Researcher: The target is a DUF6898 domain-containing protein from Rhodospirillaceae.

Target sequence: MGTHQGNRPMTAKSSMPSRPREVLYEIRQSGAYMRVAAIDAETGIEAVMVGPASASLTTLQHNAARKLAFILSRNETPGR

Starting antibody Fv: VH: EVQLVESGGGLVQPGGSLRLSCAASGFTFSSDEMSWVRQAPGKGLEWVSVISYRGNIYYADSVKGRFTISRHNSKNTLYLQMNSLRAEDTAVYYCARDAVSFDVWGQGTTVTVSS VL: DIVMTQSPSFLSASVGDRVTITCRASQGILNFLAWYQQKPGKAPKLLIYAAKYLHSGVPSRFSGSGSGTEFTLTISSLQPEDFATYYCQQNLSDYSYTFGQGTKLEIK

This is the structural model for those sequences.
């Protein structure tokens, strides 16, 4: 079980423990560019980061995961 | 050659419906996120809707509940069903592939909503 | 929605000029920003993706920079074919791929 702590800001959460979200990655190189999709395993919601094929895969994965976190945060019910 | 070709535009009265099609060729359609983007006469670009390769769908607030995006991967075709059309929906409608931002666009099809 | 504001809305310049167009996001969008060129009666064309990467076939006089909330498109030496309307676009949020209002670049 992986924890994606680097991409989540420390906000004023309740005292309840955070559970890890499982994030899956799909990586596809197509000629001159590399496409990284980060997928939330629970919901199937995805976020894509694209860069040149020479770009750092770690950087692309990080950015895709940050985009996914943004998308997921907008889907959560406010006040919970 | 990568190509997108829209069709189905036309003149329609307010409250009417149209179905737009976008025929794709020259790439693996099922692997790419696809969007509709519109442009009212003399105005800027407005994103309308997206469908991901996994089938996740989102709409702009201005069309939510009235428009339905869909895709038929074996036909390499993207669709936009537009219901309850209003004058403010008058625009050129583009389909766009989102492989590397909107890297491929069709020529657009014109929708005019007028009495 | 993430509001994208371009500056200036209109620009008059001469062939050979260095031109800079600014795009500001209402909140942080990391590097999820693209630039497009559109000529009258034509579909937009992608210039820059991920804030700074040049799309295939785009002349090297175009460059992009920035991250977070402020981004620039620069044309190092304006050519006659560069007179067009330019749009920035954020693609951080799949709920609203919002565009800037456009910058029309005309010949002086």
């Amino acid at each position: 079980m992986g924890t994606h702590q680097g991409n989540r800001p420390m906000t004023a959460k309740s005292s309840m423990p955070s559970r890890p979200r499982e994030v899956l990655y799909e990586i596809r190189q197509s000629g001159a560019y590399m496409r990284v999709a980060a997928i939330d395993a629970e919901t199937g919601i995805e976020a894509v980061m694209v860069g040149p094929a020479s770009a750092s895969l770690t950087t692309l994965q990080h950015n895709a995961a940050r985009k996914l976190a943004f998308i997921l945060s907008r889907n959560e019910t406010p006040g919970r | 050659e990568v190509q997108l070709v829209e069709s189905g535009g036309g003149l329609v009265q307010p409250g009417g419906s149209l179905r737009l099609s976008c025929a794709a060729s020259g790439f693996t359609f099922s692997s790419d996120e696809m969007s509709w983007v519109r442009q009212a006469p003399g105005k800027g670009l407005e994103w309308v809707s997206v469908i991901s390769y996994r089938g996740n769908i989102y709409y702009a607030d201005s069309v939510k509940g009235r428009f339905t995006i869909s895709r038929h991967n074996s036909k390499n075709t993207l669709y936009l069903q537009m219901n309850s059309l209003r004058a403010e929906d008058t625009a050129v409608y583009y389909c766009a592939r989102d492989a590397v931002s909107f890297d491929v666009w069709g020529q657009g099809t014109t929708v005019t909503v007028s009495s | 929605d993430i509001v994208m504001t371009q500056s200036p809305s209109f620009l008059s310049a001469s062939v050979g000029d260095r031109v800079t167009i600014t795009c500001r996001a209402s909140q942080g969008i990391l590097n999820f920003l693209a630039w497009y060129q559109q000529k009258p009666g034509k579909a937009p064309k992608l210039l820059i993706y991920a804030a700074k990467y040049l799309h295939s076939g785009v002349p090297s006089r175009f460059s992009g920079s920035g991250s977070g909330t402020e981004f620039t498109l620069t044309i190092s030496s304006l050519q006659p074919e560069d007179f067009a309307t330019y749009y920035c676009q954020q693609n951080l949020s799949d709920y609203s791929y919002t565009f800037g209002q456009g910058t029309k670049l005309e010949i002086k």

Modeller: Nothing here has been made or assayed, so all structures and effects on binding are predictions.

Researcher: Numbering each chain sequentially, the first trial is light L92M. This CDR-L3 leucine rests against the target's Lys67 and Phe70. What does methionine do?

Modeller: It gives a better predicted binder, and the mutation is kept. Met92 touches the same residues, while light Tyr53 loses contact with target Gly51 and light Asp94 with target Ile71. The contacts don't explain the gain, though a flexible, unbranched side chain may fit this helix face more comfortably.

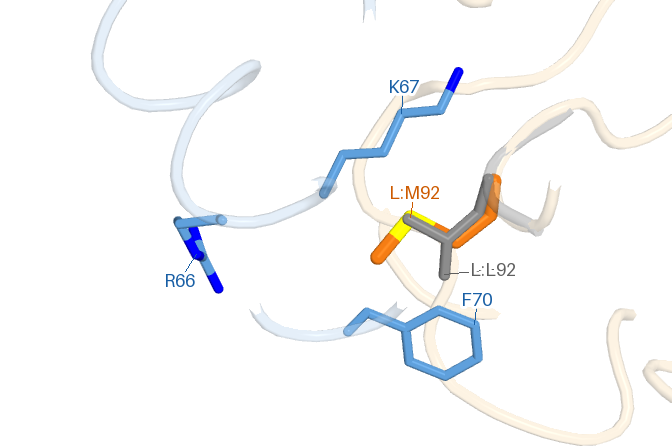
Light L92M beside target Arg66, Lys67 and Phe70, with the old side chain gray, the new one orange and target residues blue. Only one of the repeated predictions is pictured each time, with dashes for its possible hydrogen bonds; the discussion ignores those that don't recur across predictions.

Researcher: Next door, light Ser93 touches target Phe70 and hydrogen-bonds to Arg74. What about S93I?

Modeller: That is predicted to weaken binding, so serine stays. Isoleucine contacts both residues but cannot make the hydrogen bond, and light Tyr95 loses its hold on target Asn75. A branched, nonpolar group probably sits poorly beside the arginine's charge.

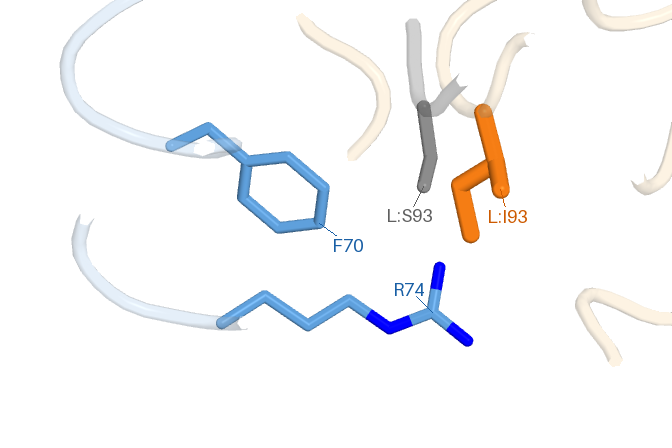
Light S93I with target Phe70 and Arg74.

Researcher: Light Tyr95 lies against target Arg74 and Asn75, with a hydrogen bond to the latter. How does Y95M fare?

Modeller: It is predicted to be harmless, but brings no gain and is not adopted. Methionine makes no lasting contact with the target, which suggests that the tyrosine's interactions contribute little.

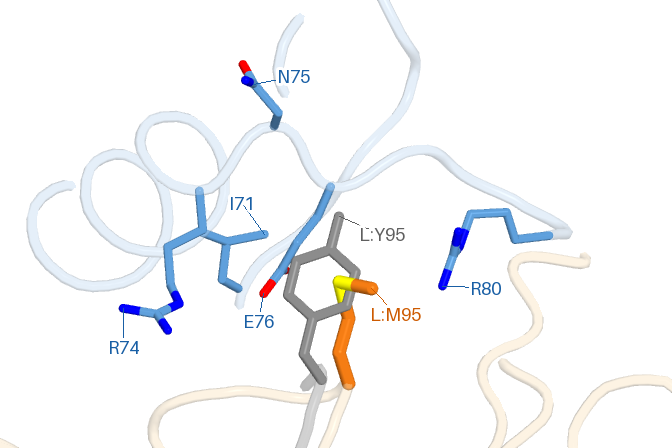
Light Y95M near target Ile71, Arg74 and Asn75.

Researcher: In CDR-L1, light Leu30 leans on target Arg66. What happens with L30M?

Modeller: The design is superior by the score and becomes the best design so far. Met30 retains Arg66 and also reaches Asn63, a helical turn away, so its extra length plausibly helps. Elsewhere, heavy Tyr53 picks up target Ala37, heavy Asn56 hydrogen-bonds to target Glu46, and light Asp94 regains Ile71.

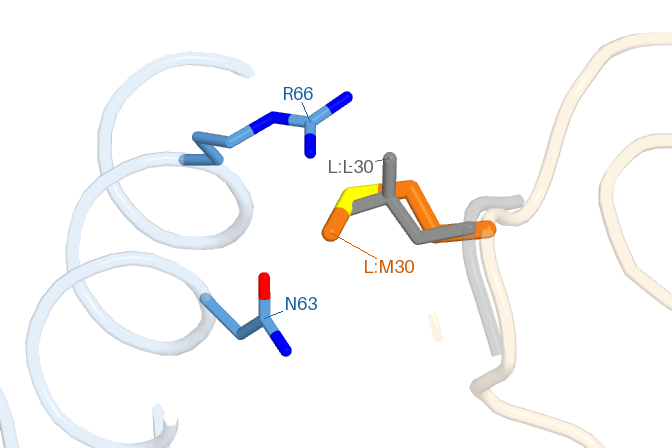
Light L30M with target Asn63 and Arg66.

Researcher: Now heavy S52T, heavy Y58L and light F32S together. Heavy Ser52 hydrogen-bonds to target Glu46, heavy Tyr58 grazes Ile45, and light Phe32 sits against Met49 and Lys67.

Modeller: This is a poorer predicted binder, and all three are dropped. Neither Thr52 nor Leu58 keeps a steady contact. Ser32 hydrogen-bonds to Lys67 but leaves Met49, and heavy Glu33 gains a salt bridge to target Arg35. Those new bonds may not repay the lost aromatic packing and Glu46 bond, but no single mutation can be blamed.

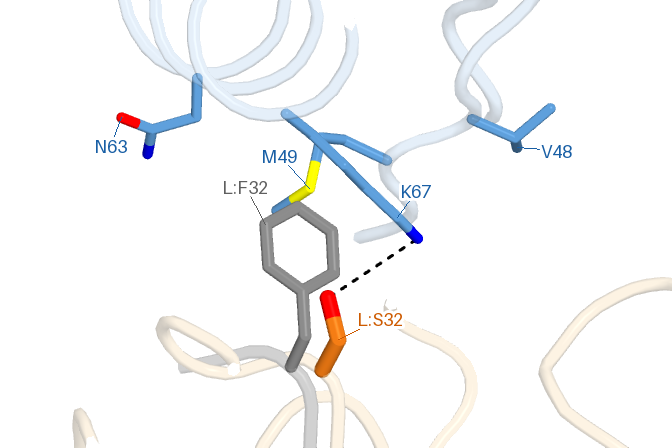
Light F32S with target Val48, Met49, Asn63 and Lys67.

Researcher: Light Lys52, in CDR-L2, has no stable contact with the target. Does K52S matter?

Modeller: It is predicted to be harmful, so lysine remains. Serine makes no contact either. Some interactions elsewhere disappear, including heavy Asn56's bond to target Glu46, but nothing local accounts for the result.

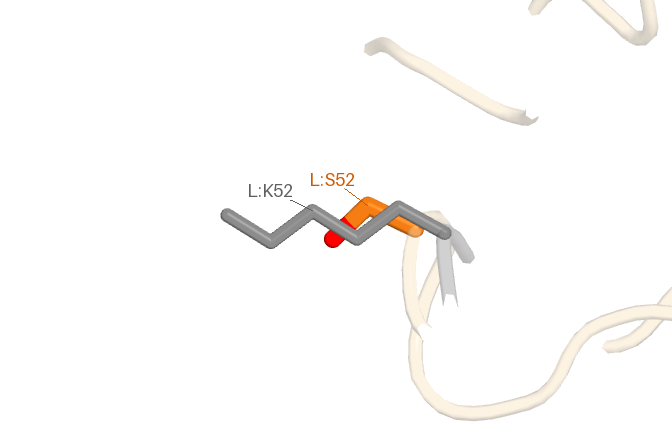
Light K52S, with no target residue near enough to be drawn.

Researcher: What about heavy Y58P with light F32N and M92E? The tyrosine skims target Ile45, the phenylalanine touches Met49 and Lys67, and the methionine touches Lys67 and Phe70.

Modeller: That design is far less likely to bind, by the model, and is set aside. It has no reliable predicted placement on the target, so there are no new contacts to read. Polar replacements could spoil the light chain's hydrophobic packing, and proline could distort the heavy chain's backbone; the trial cannot separate these.

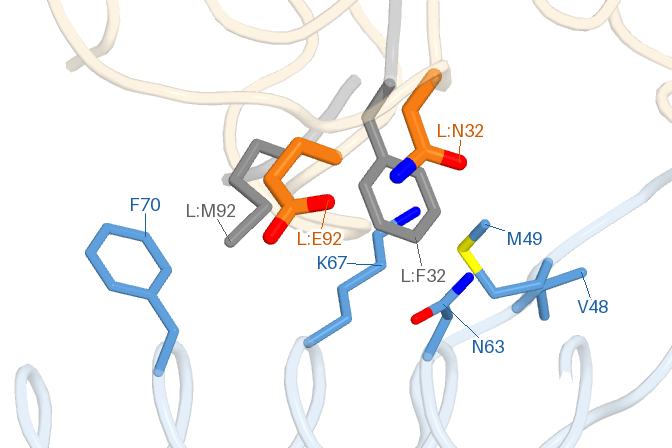
Light F32N and M92E with target Met49, Lys67 and Phe70.

Researcher: In the best design so far, light Ser93 only brushes target Phe70 and Arg74. How does S93Y do?

Modeller: It is predicted to weaken binding greatly and is discarded. The ring lies against both residues, yet heavy Tyr53 loses target Ala37 and Glu46, and heavy Asn56 loses its Glu46 bond. Together with isoleucine, this suggests that bulk here disturbs the overall fit.

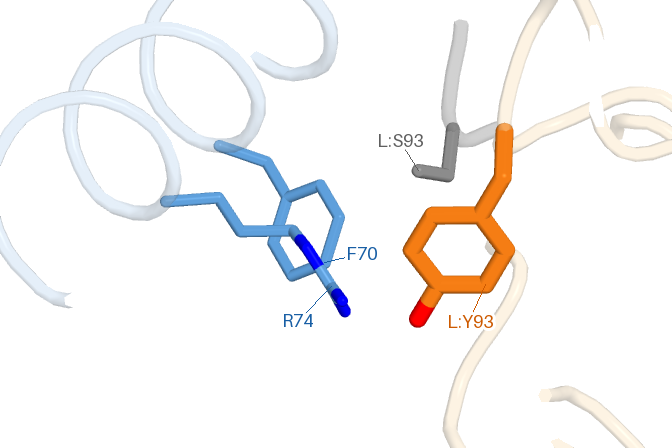
Light S93Y with target Phe70 and Arg74.

Researcher: The next trial combines heavy Y53K, heavy R54D and light M92D. Heavy Tyr53 hydrogen-bonds to target Glu26 and contacts Arg35, Ala37 and Glu46. Heavy Arg54 forms a salt bridge with Glu26, touches Ile39 and Glu46, and bonds to the Gly44 backbone. Light Met92 rests on Lys67 and Phe70.

Modeller: The result is a much poorer predicted binder, and none of it is kept. No dependable complex emerges. Aspartate at heavy 54 would face two target glutamates, making repulsion a reasonable suspect, although the other mutations also remove packing side chains.

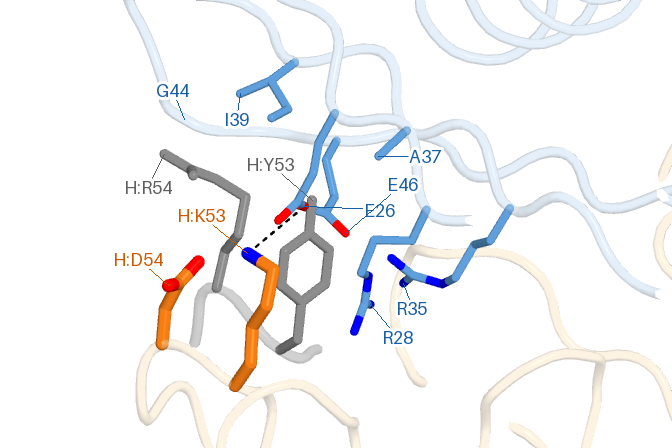
Heavy Y53K and R54D with target Glu26, Arg35, Ile39 and Glu46.

Researcher: Light Asn31 makes only a glancing contact with target Met49. What does N31D do?

Modeller: It is inferior by the score, so asparagine stays. Asp31 has no steady partner, heavy Ser52 loses its bond to target Glu46, and heavy Arg54 leaves Ile39. An unpaired charge near a nonpolar methionine may be costly, though that does not readily explain the distant losses.

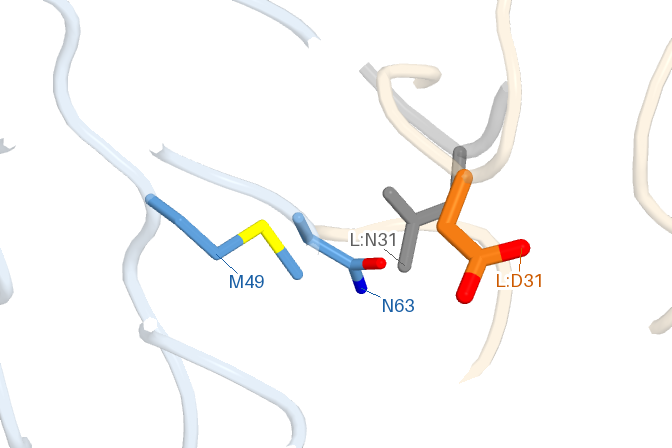
Light N31D with target Met49 and Asn63.

Researcher: And light S93D, replacing the serine that lightly touches target Phe70 and Arg74?

Modeller: Predicted binding is essentially unchanged, and the best design so far stands. Aspartate contacts both residues and forms a salt bridge with Arg74, while heavy Tyr53 loses target Ala37 and Glu46. A small acid seems to suit the site better than isoleucine or tyrosine, but the bridge brings no net gain here.

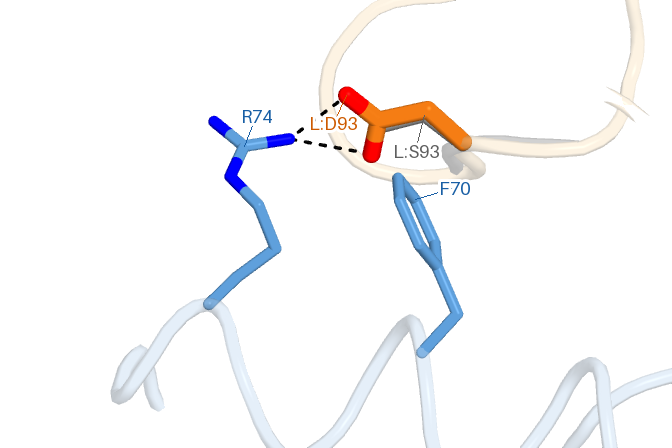
Light S93D with target Phe70 and Arg74.

Researcher: Heavy R54K preserves the charge of the arginine that engages target Glu26, Ile39, Gly44 and Glu46. How does it compare?

Modeller: The lysine version is less likely to bind, by the model, and arginine is retained. Lys54 forms a salt bridge with Glu46 but gives up the other partners, and heavy Ser52 loses its Glu46 bond. Arginine's broad, flat guanidinium group can donate hydrogen bonds in several directions, which probably matters beyond its charge.

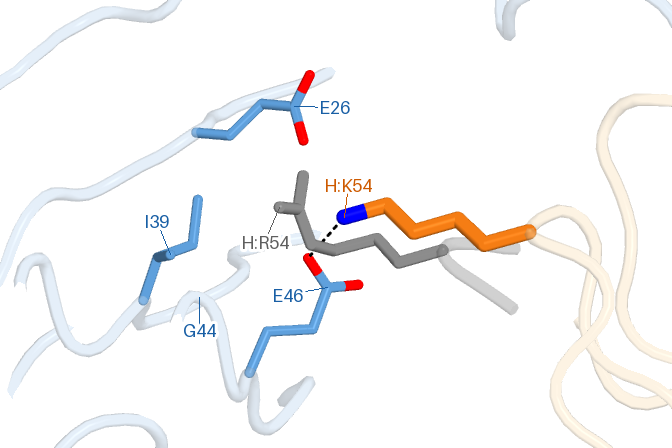
Heavy R54K with target Glu26, Ile39, Gly44 and Glu46.

Researcher: Consider heavy A99L with light Y53A and Y95V. Heavy Ala99 just reaches target Tyr33, Arg35 and Val50. Light Tyr53 lies on Pro52, and light Tyr95 contacts Arg74 and hydrogen-bonds to Asn75.

Modeller: Together they are predicted to be very harmful and go no further. Leu99 presses against Tyr33, Ala53 loses the target, and Val95 scarcely reaches Arg74. Since methionine was tolerated at light 95, crowding at heavy 99 or losing the ring over Pro52 seems likelier, but neither is isolated.

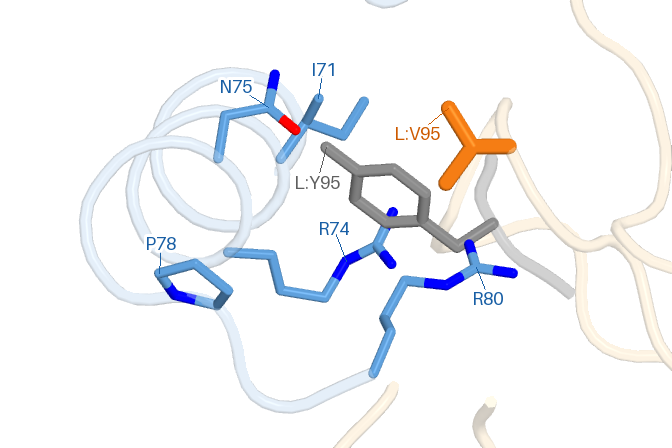
Light Y95V near target Ile71, Arg74 and Asn75.

Researcher: What of heavy S31A, heavy R54L and light F32R? The serine grazes target Arg28 and Arg35, the arginine pairs with Glu26 and contacts Ile39, Gly44 and Glu46, and the phenylalanine meets Met49 and Lys67.

Modeller: This design is far inferior by the score and is rejected. The model cannot place it with confidence. Leucine cannot form the salt bridge at heavy 54, and arginine at light 32 would put positive charge beside target Lys67. Either might contribute.

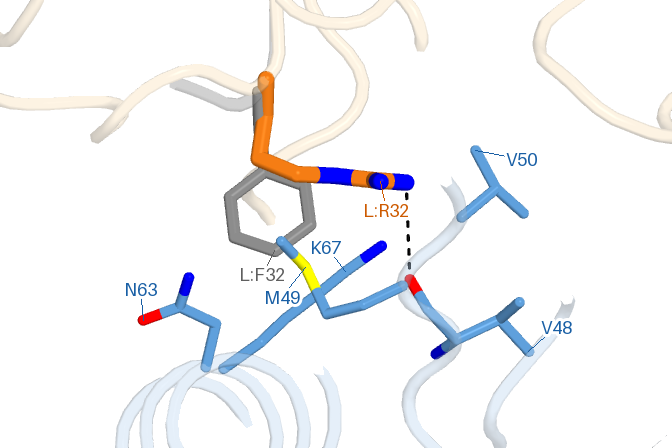
Light F32R with target Met49, Val50, Asn63 and Lys67.

Researcher: Now heavy S31D, heavy S101N and light S93D. Heavy Ser31 skims target Arg28 and Arg35, heavy Ser101 has no regular partner, and light Ser93 brushes Phe70 and Arg74.

Modeller: The combination is predicted to strengthen binding, and all three carry forward. Heavy Asp31 has a backbone hydrogen bond with Arg28, Asn101 makes no steady contact, and light Asp93 again touches Phe70 and pairs with Arg74. Because S93D alone was neutral, the gain presumably needs at least one heavy mutation. An acid near the target's arginines is chemically sensible, but its share is unknown.

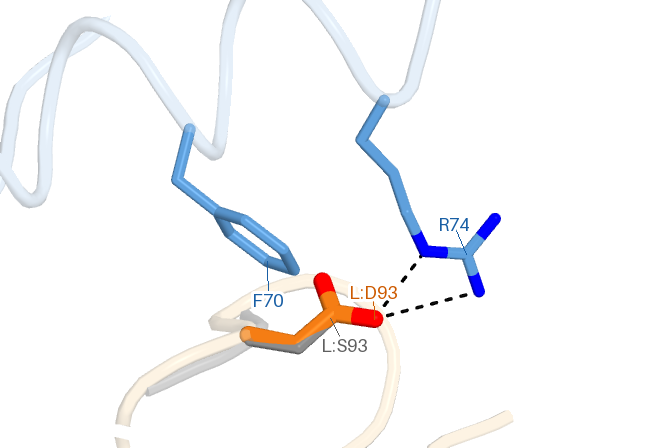
Light S93D with target Phe70 and Arg74.

Researcher: On that background, what about light N91S, M92F and Y95L? Asn91 has a backbone hydrogen bond with target Lys67, Met92 touches Lys67 and Phe70, and Tyr95 touches Ile71, Arg74 and Asn75.

Modeller: They leave predicted binding about level and are not taken up. Ser91 preserves the backbone bond, Phe92 keeps the methionine's partners, and Leu95 holds only Arg74. These positions appear fairly tolerant, although opposing effects could be cancelling.

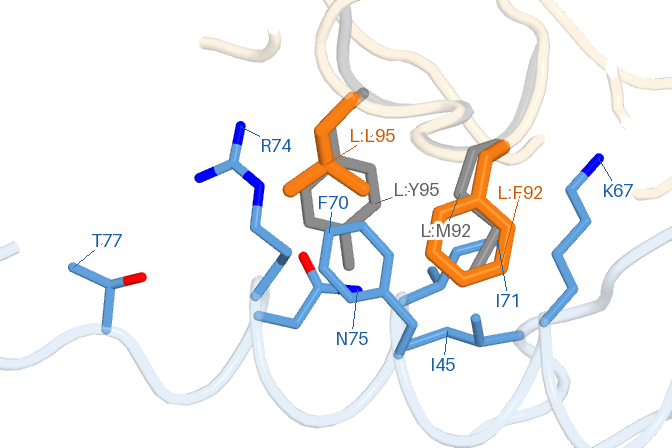
Light Y95L and M92F with target Lys67, Phe70, Ile71, Arg74 and Asn75.

Researcher: Which design is best overall?

Modeller: The one carrying light L30M, L92M and S93D with heavy S31D and S101N. It is a far better predicted binder than the start, with a confidently modelled interface.

Its sequence: VH: EVQLVESGGGLVQPGGSLRLSCAASGFTFSDDEMSWVRQAPGKGLEWVSVISYRGNIYYADSVKGRFTISRHNSKNTLYLQMNSLRAEDTAVYYCARDAVNFDVWGQGTTVTVSS VL: DIVMTQSPSFLSASVGDRVTITCRASQGIMNFLAWYQQKPGKAPKLLIYAAKYLHSGVPSRFSGSGSGTEFTLTISSLQPEDFATYYCQQNMDDYSYTFGQGTKLEIK

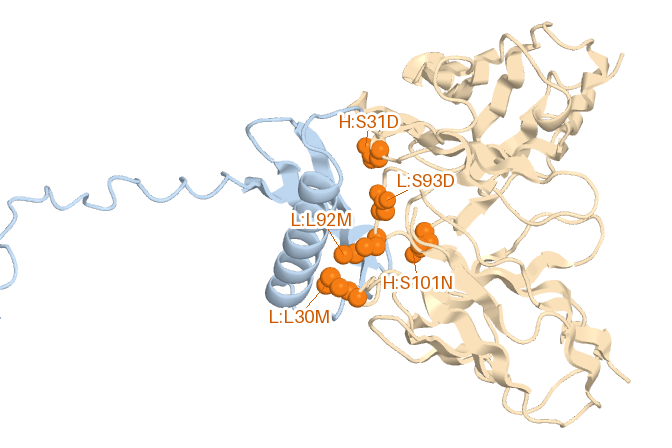
The whole final complex, with the target pale blue, the binder pale orange and side chains that differ from the start as orange spheres.

Researcher: What does this target want from a binder?

Modeller: At the target's acidic strand patch, Glu26 and Glu46, the predictions favor arginine at heavy 54, where even lysine falls short. Heavy Ser52, Tyr53 and Asn56 supply the surrounding hydrogen bonds. Heavy Val100 and light Tyr49 and Tyr53 cover target Tyr33 and the Val50 to Pro52 stretch, though their individual worth is untested.

Along the target's helix, from Asn63 to Phe70, they favor methionine over leucine at light 30 and 92. Phenylalanine at light 32 looks worth keeping, although its polar replacements were only tried in combinations. Acids complement the basic residues: light Asp94 pairs with target Lys67, and light Asp93 with Arg74, where serine does about as well. Light 95 is comparatively forgiving.

The predictions argue against bulky hydrophobic side chains at light 93, aspartate at light 31, and swapping light Lys52 for serine despite its lack of contacts. An added contact or salt bridge appears to help only when the rest of the interface still fits.